Designing a minibinder against a Eubacteriales PPM-type phosphatase

An aspartate, grouped with others of its kind near a methionine, marks an acidic corner of the site on this target, a PPM-type phosphatase domain-containing protein from Eubacteriales. The binder is a miniprotein of 81 residues.

Target sequence: MLSAFRTDVGKVRANNQDAPIVSEKLRLYGVADGMGGHKGGEVASTSARDDLLRELEGKTPSVAALSGAIEEVNRQIYHQQEHDDALTGMGTTLSVLWMSDNFVYIGHVGDSRVYLLRDGEFRQMTLDHSLVEQLVREGVLTEEEAQNHPMRNIITRAIGTDESVEVDVAVEERRKGDLWLACSDGLHGLVDDRQMRDALRQYAPEKAADVLLKAALDAGGRDNVTLVIVHDGEEPA

Starting binder sequence: RKVLVRERKAAALLDTAIKIFKRIREIKEKNKDDDDKEKLRKEIIKIVKEFIKEWYEKHGFDNYEEIESLMIEVFLFKFLR

Structure prediction before any mutation:
Amino acid sequence: MLSAFRTDVGKVRANNQDAPIVSEKLRLYGVADGMGGHKGGEVASTSARDDLLRELEGKTPSVAALSGAIEEVNRQIYHQQEHDDALTGMGTTLSVLWMSDNFVYIGHVGDSRVYLLRDGEFRQMTLDHSLVEQLVREGVLTEEEAQNHPMRNIITRAIGTDESVEVDVAVEERRKGDLWLACSDGLHGLVDDRQMRDALRQYAPEKAADVLLKAALDAGGRDNVTLVIVHDGEEPA
Amino acid sequence: RKVLVRERKAAALLDTAIKIFKRIREIKEKNKDDDDKEKLRKEIIKIVKEFIKEWYEKHGFDNYEEIESLMIEVFLFKFLR
């Protein structure tokens, strides 16, 4: 497997509160997009990364193991802020893929995303935990109306903000040649699906990561930008 | 920049949004021969305010004015663009 990541503060924000997640040892890849006061978001996202790596160490990939680990990470971050006024209100998104020999387990809380490019088809594998996404599903908004909606930054789930959290876990068959993208909304809010697909199809992971970061920055760089690309390719090795 | 609406409040808010949507659709269908957009705008704002007030009285604690304003924008956008 080849992987590449980029993380950048962007053109507007003072601090980068995103954390890329890259563990070749665990075959765990993803992003955490932190939120909260001056330091809280950064602490939340990096704690989520570090706590998740710790919780999964030595475990066999499964739905239960991934779900349980993310739930424990949520509890640890919740209790950390409960006793520190400087961290009050901190939280983070978390979107990860965890690879076994035959399956990919996708764990997800928030509005970061995991995409899969397979056989020329670029698909979003996670569903945003956001108010606008829920309004689309309930028939209140169309997908078009939701894309640039003023409330698109309202999320409905986050890690660390409550003692418990509902975690989405999905399972996908692993295939050689798969291209995975995990990213924060600093990428997917500024760079459309076609641009993401085209970069992933045209370039090797390191160059694709550069191209996508530049596209987000050129589109305004309004938020922190973080992306992780994984090519599940011994093909054409 | 992200704003969290906690899940238990968000579920009730989504239910409220569905009720608002149905009420406005009914009024619009009942008055389909009337294309006075300013009248419809006032009706939408009135309906949203009524339902969000009920939601707040049941569930609300923080950010009432922010949520009310956002819901007015959602429904004006949906029905008056």

All structures and outcomes here are computational predictions, untested by experiment. Every mutation is in the binder, and each variant is made from the running best and compared with it.

1. Glu7Gln and Phe21Tyr in helix 1 come with Leu40Phe in helix 2 and Leu70Ser in helix 3. The starting design has no reliable placement on the target, so the old residues have no assignable contacts. The variant ranks higher and becomes the running best. Gln7 hydrogen-bonds to the backbone of target Glu166, Tyr21 rests on target Val140, and Ser70 hydrogen-bonds to target Asn153 while lying against Ile154. Phe40 makes no lasting contact. Removing a negative charge near Glu166 may help, though no mutation is tested alone.

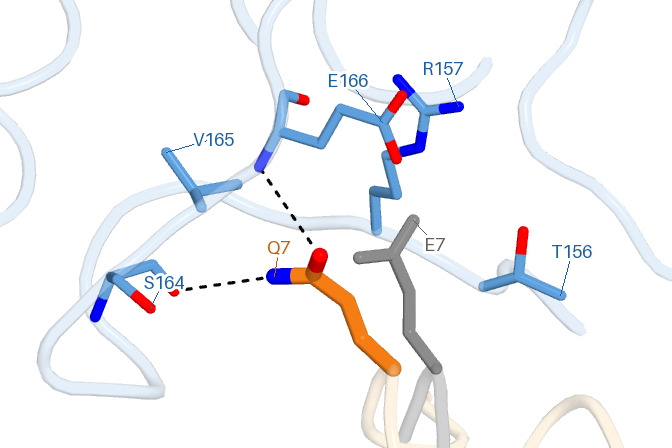
Glu7Gln near target Thr156, Arg157 and Glu166, with the old side chain in gray, the new one in orange and target residues in blue. Here and below, any dashes link polar atoms that lie close in one sampled model; a bond that most other predictions lack is treated as absent in the text.

2. Ala17Lys, Lys78Leu and Arg81Asp alter helix 1, helix 3 and the C-terminal tail. Ala17 grazes target Leu135. Lys78 hydrogen-bonds to the backbone of target Val140, lies along Leu141 and, like Arg81, forms a salt bridge with target Glu145. This combination ranks far lower, and the binder can no longer be placed with confidence. Plausibly it suffers from losing the positive partners of Glu145, putting an acid nearby and bringing a charge up to a leucine.

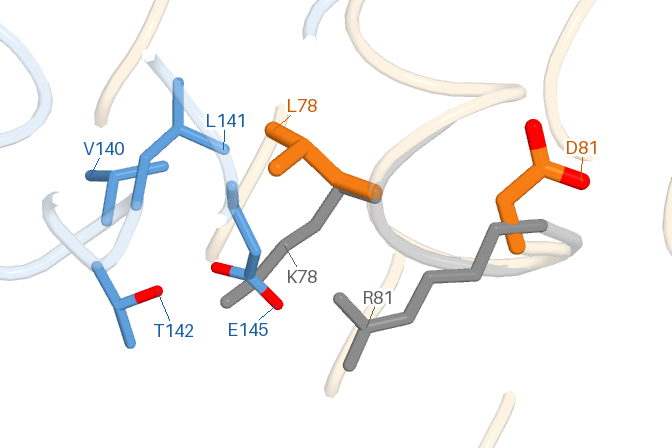
Lys78Leu and Arg81Asp, laid onto the earlier design's pose, with target Val140, Leu141 and Glu145.

3. Phe77Trp enlarges a helix 3 ring that sits against target Glu145, Asn148, His149 and Pro150. The ranking is essentially unchanged, and Phe77 stays. Tryptophan covers much the same surface and hydrogen-bonds to the Glu145 backbone, which suggests there is room for a bigger ring but little to gain from it.

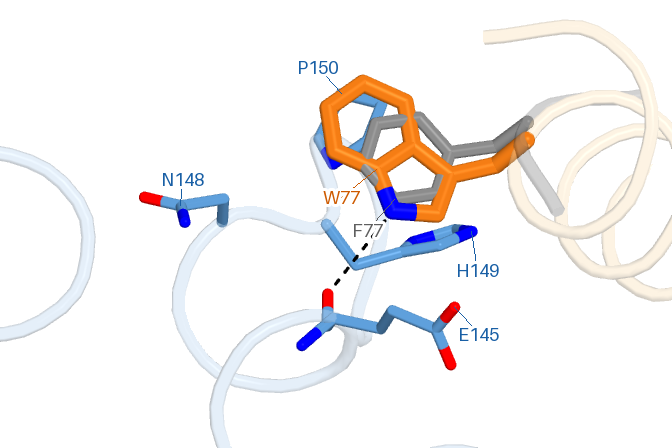
Phe77Trp with target Glu145, Asn148, His149 and Pro150.

4. Arg1Glu and Val5Lys in the N-terminal loop accompany Leu14Lys in helix 1. The Arg1 backbone hydrogen-bonds to target Asn153, Val5 pairs backbone to backbone with target Ile155, and Leu14 leans on target Gln134 and Glu138. The result ranks far lower, with no dependable binding pose. Lysine at either position may be poorly suited to close packing, but the separate effects are unknown.

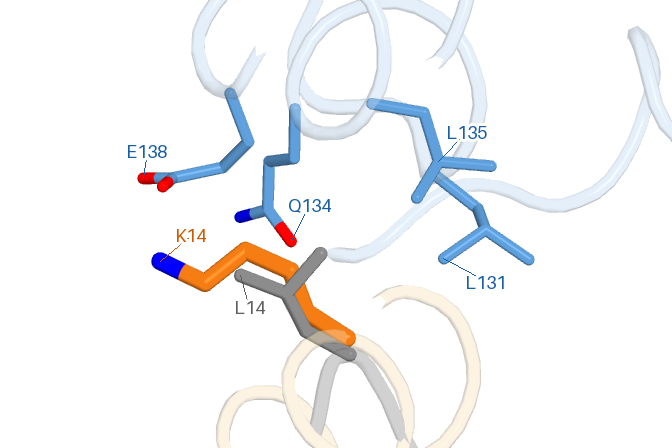
Leu14Lys with target Leu131, Gln134, Leu135 and Glu138.

5. Val5Lys returns, this time with Met71Val in helix 3. Val5 pairs with the backbone of target Ile155, and Met71 nestles against target Leu131. Again the variant ranks far lower and its placement is uncertain. Val5Lys is common to both setbacks, hinting that a branched hydrophobic residue supports the strand-like pairing. The short valine at 71 may also fail to reach Leu131.

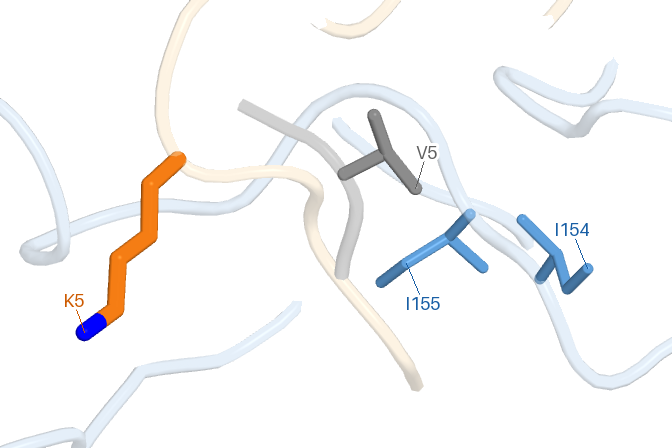
Val5Lys, laid onto the earlier design's pose, with target Ile154 and Ile155.

6. Val3Thr, Met71Thr and Phe77Glu make hydrophobic positions polar. Val3 forms backbone hydrogen bonds with target Asn153 and Ile155, Met71 meets target Leu131, and Phe77 covers the patch around target Pro150. Together they rank far lower, leaving no well-defined complex. Lost nonpolar packing is a likely cause, perhaps compounded by repulsion between Glu77 and target Glu145.

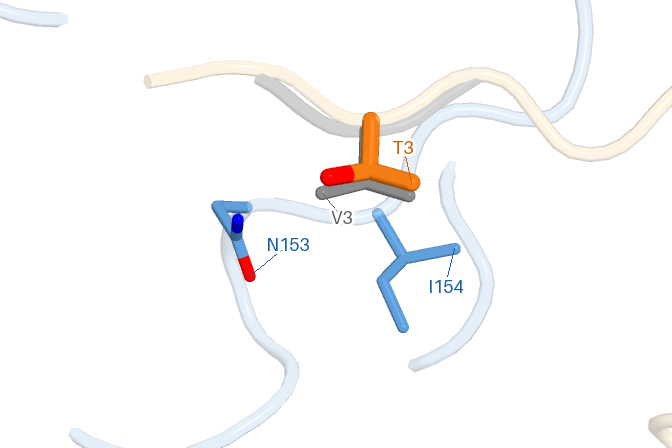
Val3Thr with target Asn153 and Ile154.

7. Ile18Gly removes a helix 1 side chain that presses on target Glu138. The variant ranks lower, and the pose becomes unreliable. Glycine offers nothing to pack against the glutamate's carbon stem and tends to loosen helices, so either effect could be responsible.

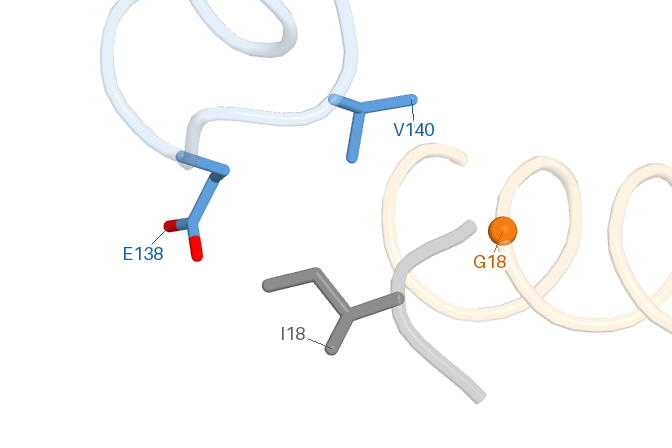
Ile18Gly with target Glu138 and Val140.

8. Lys2Glu, Ala17Met and Glu73Arg touch the N-terminal loop, helix 1 and helix 3. Lys2 forms salt bridges with target Asp33, Asp111 and Asp185, and lies against Met35, Thr93 and Ile155. Ala17 skims target Leu135, while Glu73 contacts target Met151 and hydrogen-bonds through its backbone to His149. The set ranks far lower, with no credible placement. An acid facing the aspartate cluster is the most obvious suspect, although the other mutations may contribute.

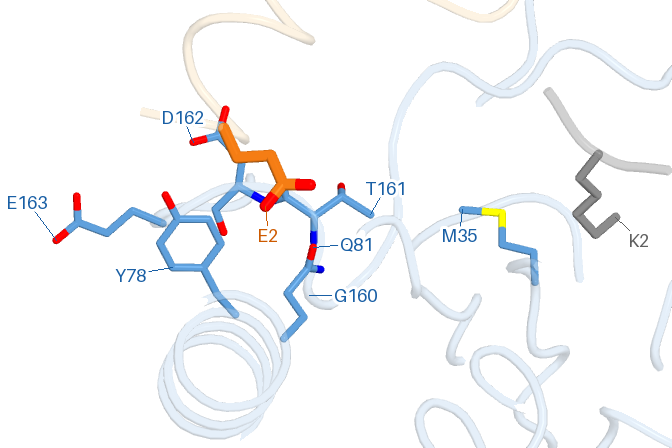
Lys2Glu, laid onto the earlier design's pose, with target Met35, Thr161, Asp162 and Glu163.

9. Phe77Tyr adds a hydroxyl to the ring lying on target Glu145, Asn148, His149 and Pro150. It ranks about level with the running best, which is retained. Tyrosine touches the same residues. As with tryptophan, a flat aromatic face seems to be enough.

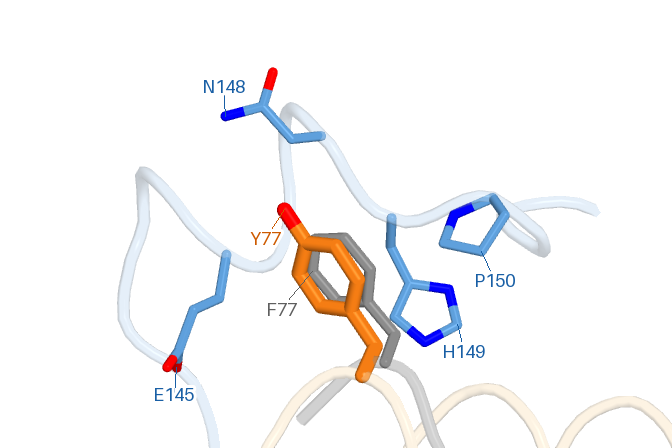
Phe77Tyr with target Glu145, Asn148, His149 and Pro150.

10. Arg81Lys swaps the terminal residue, which forms a salt bridge with target Glu145. The ranking hardly moves, and Arg81 is kept. Lys81 has no persistent target contact, so this bridge appears dispensable. In hindsight, its loss alone is unlikely to explain variant 2.

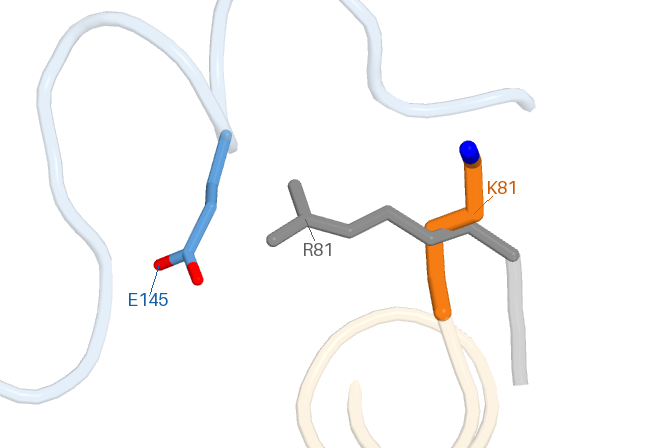
Arg81Lys with target Glu145.

11. Val3Ile and Ile18Leu are conservative changes. Val3 pairs with the backbone of target Asn153 and Ile155, and Ile18 rests on target Glu138. The pair ranks higher and is carried forward. Both residues keep those contacts, and Ile3 now also packs against target Ile154. That added hydrophobic contact may explain the gain, though Leu18 also suits a helix better. Elsewhere, Ser70 loses its hydrogen bond to target Asn153, Glu73 its backbone bond to His149, and Phe77 its contact with Asn148.

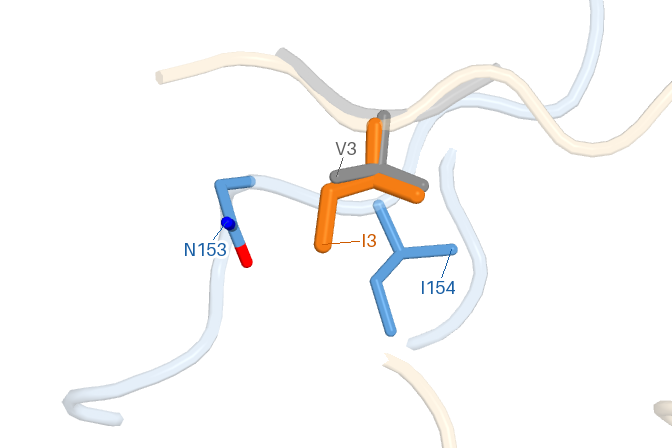
Val3Ile with target Asn153 and Ile154.

12. Glu73Gln neutralizes a helix 3 residue that now only brushes target His149 and Pro150. The variant ranks lower, so Glu73 remains. Gln73 still grazes Pro150, and such faint contacts do not explain the drop.

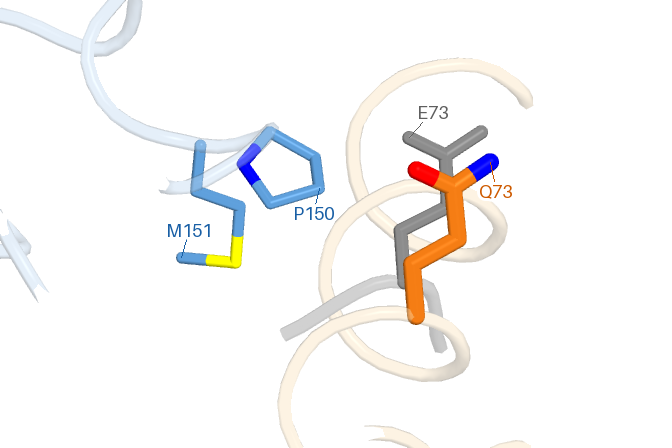
Glu73Gln with target Pro150 and Met151.

13. Val74Leu lengthens a helix 3 side chain that contacts target His149 and Met151. This single mutation ranks higher and joins the running best. Leu74 packs instead against target Leu135 and Leu141, so its extra reach probably finds a better hydrophobic fit.

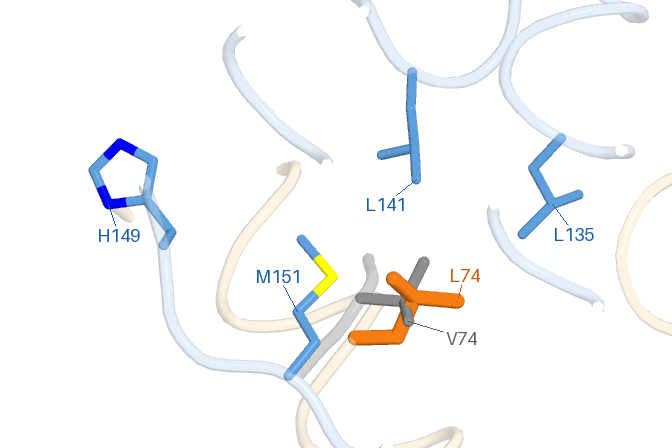
Val74Leu with target Leu135, Leu141, His149 and Met151.

14. Arg6Tyr, Gln7Met and Met71Phe replace a loop residue and residues in helices 1 and 3. Arg6 forms a salt bridge with target Asp162, Gln7 lies against target Arg157, and Met71 meets target Leu131. The combination ranks lower and is set aside. Tyr6 packs on target Thr161, Met7 only skims Thr156 and Glu166, and Phe71 touches both Leu131 and Met151. Binder Leu4 also gains contact with target Thr156. The new packing apparently fails to make up for the lost salt bridge and the looser fit at 7.

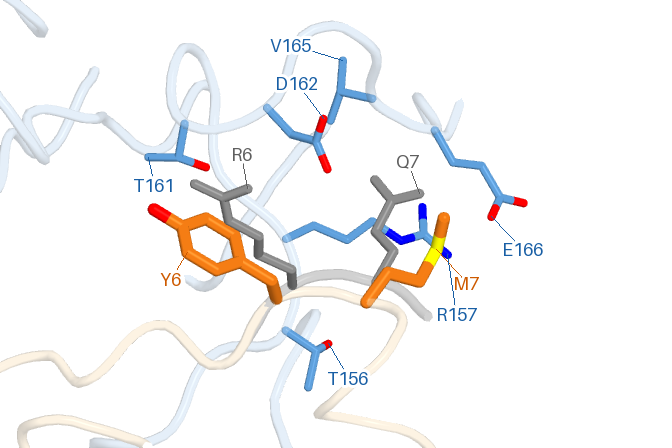
Gln7Met and Arg6Tyr with target Thr156, Arg157, Thr161, Asp162 and Glu166.

15. Arg1His, Lys2His and Leu4Ile rework the N-terminal loop. Arg1 now sits close to the like-charged target Arg13. Lys2 forms salt bridges with target Asp33, Asp111 and Asp185, and Leu4 contacts target Ile155, Arg157, Ala158 and Thr161. The variant ranks higher and takes over as the running best. His1 packs against Arg13, His2 hydrogen-bonds to Asp111 and Asp185 while still touching Met35 and Ile155, and Ile4 meets Met35, Ala158 and Thr161. Binder Gln7 also gains hydrogen bonds to target Asp162 and Glu166. Relief of charge repulsion may contribute, but the credit cannot be divided.

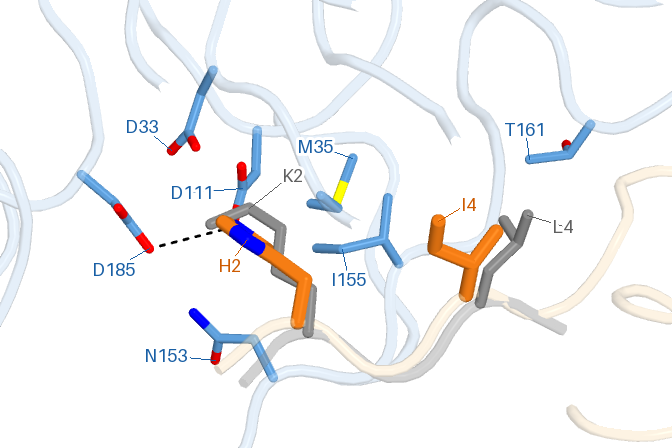
Lys2His and Leu4Ile with target Asp33, Met35, Asp111, Ile155, Thr161 and Asp185.

Variant 15 is the best design overall, combining the mutations of variants 1, 11, 13 and 15. It ranks far higher than the start, and its interface is predicted with confidence.

Final binder sequence: HHIIVRQRKAAALLDTALKIYKRIREIKEKNKDDDDKEKFRKEIIKIVKEFIKEWYEKHGFDNYEEIESSMIELFLFKFLR

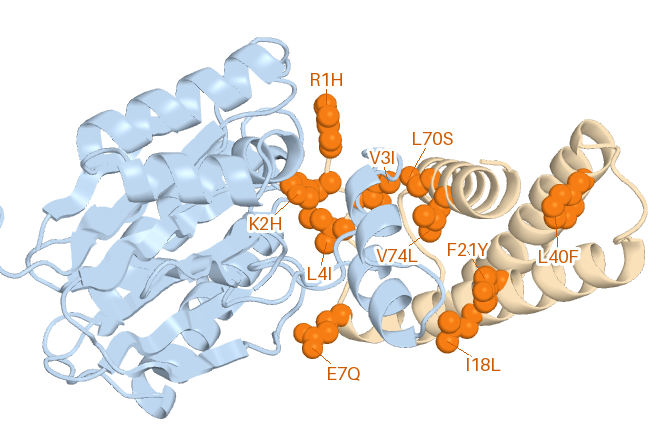
The whole final complex, with the target in pale blue, the binder in pale orange and side chains that differ from the start as orange spheres.

The predictions favor an extended N-terminus in which branched hydrophobic residues at binder positions 3 and 5 pair with the backbone around target Ile155 and pack on Ile154, while isoleucine at 4 meets target Met35. They favor a hydrogen-bond donor at 2 for the aspartate cluster, with histidines at 1 and 2 in the best design. Arginine at 6 and glutamine at 7 suit target Asp162 and Glu166.

Along the helices, the modelled interface rests on leucines at binder positions 14, 18 and 74, tyrosine at 21 and methionine at 71, against the target surface from Leu131 to Leu141. An aromatic ring at 77 covers target Pro150, and lysine at 78 pairs with target Glu145. Glycine at 18 and glutamine at 73 are each disfavored on their own. On the evidence of combined mutations only, the predictions also argue against acids facing the target's acidic groups, lysine at 5, and charged or small polar replacements for the hydrophobic contacts.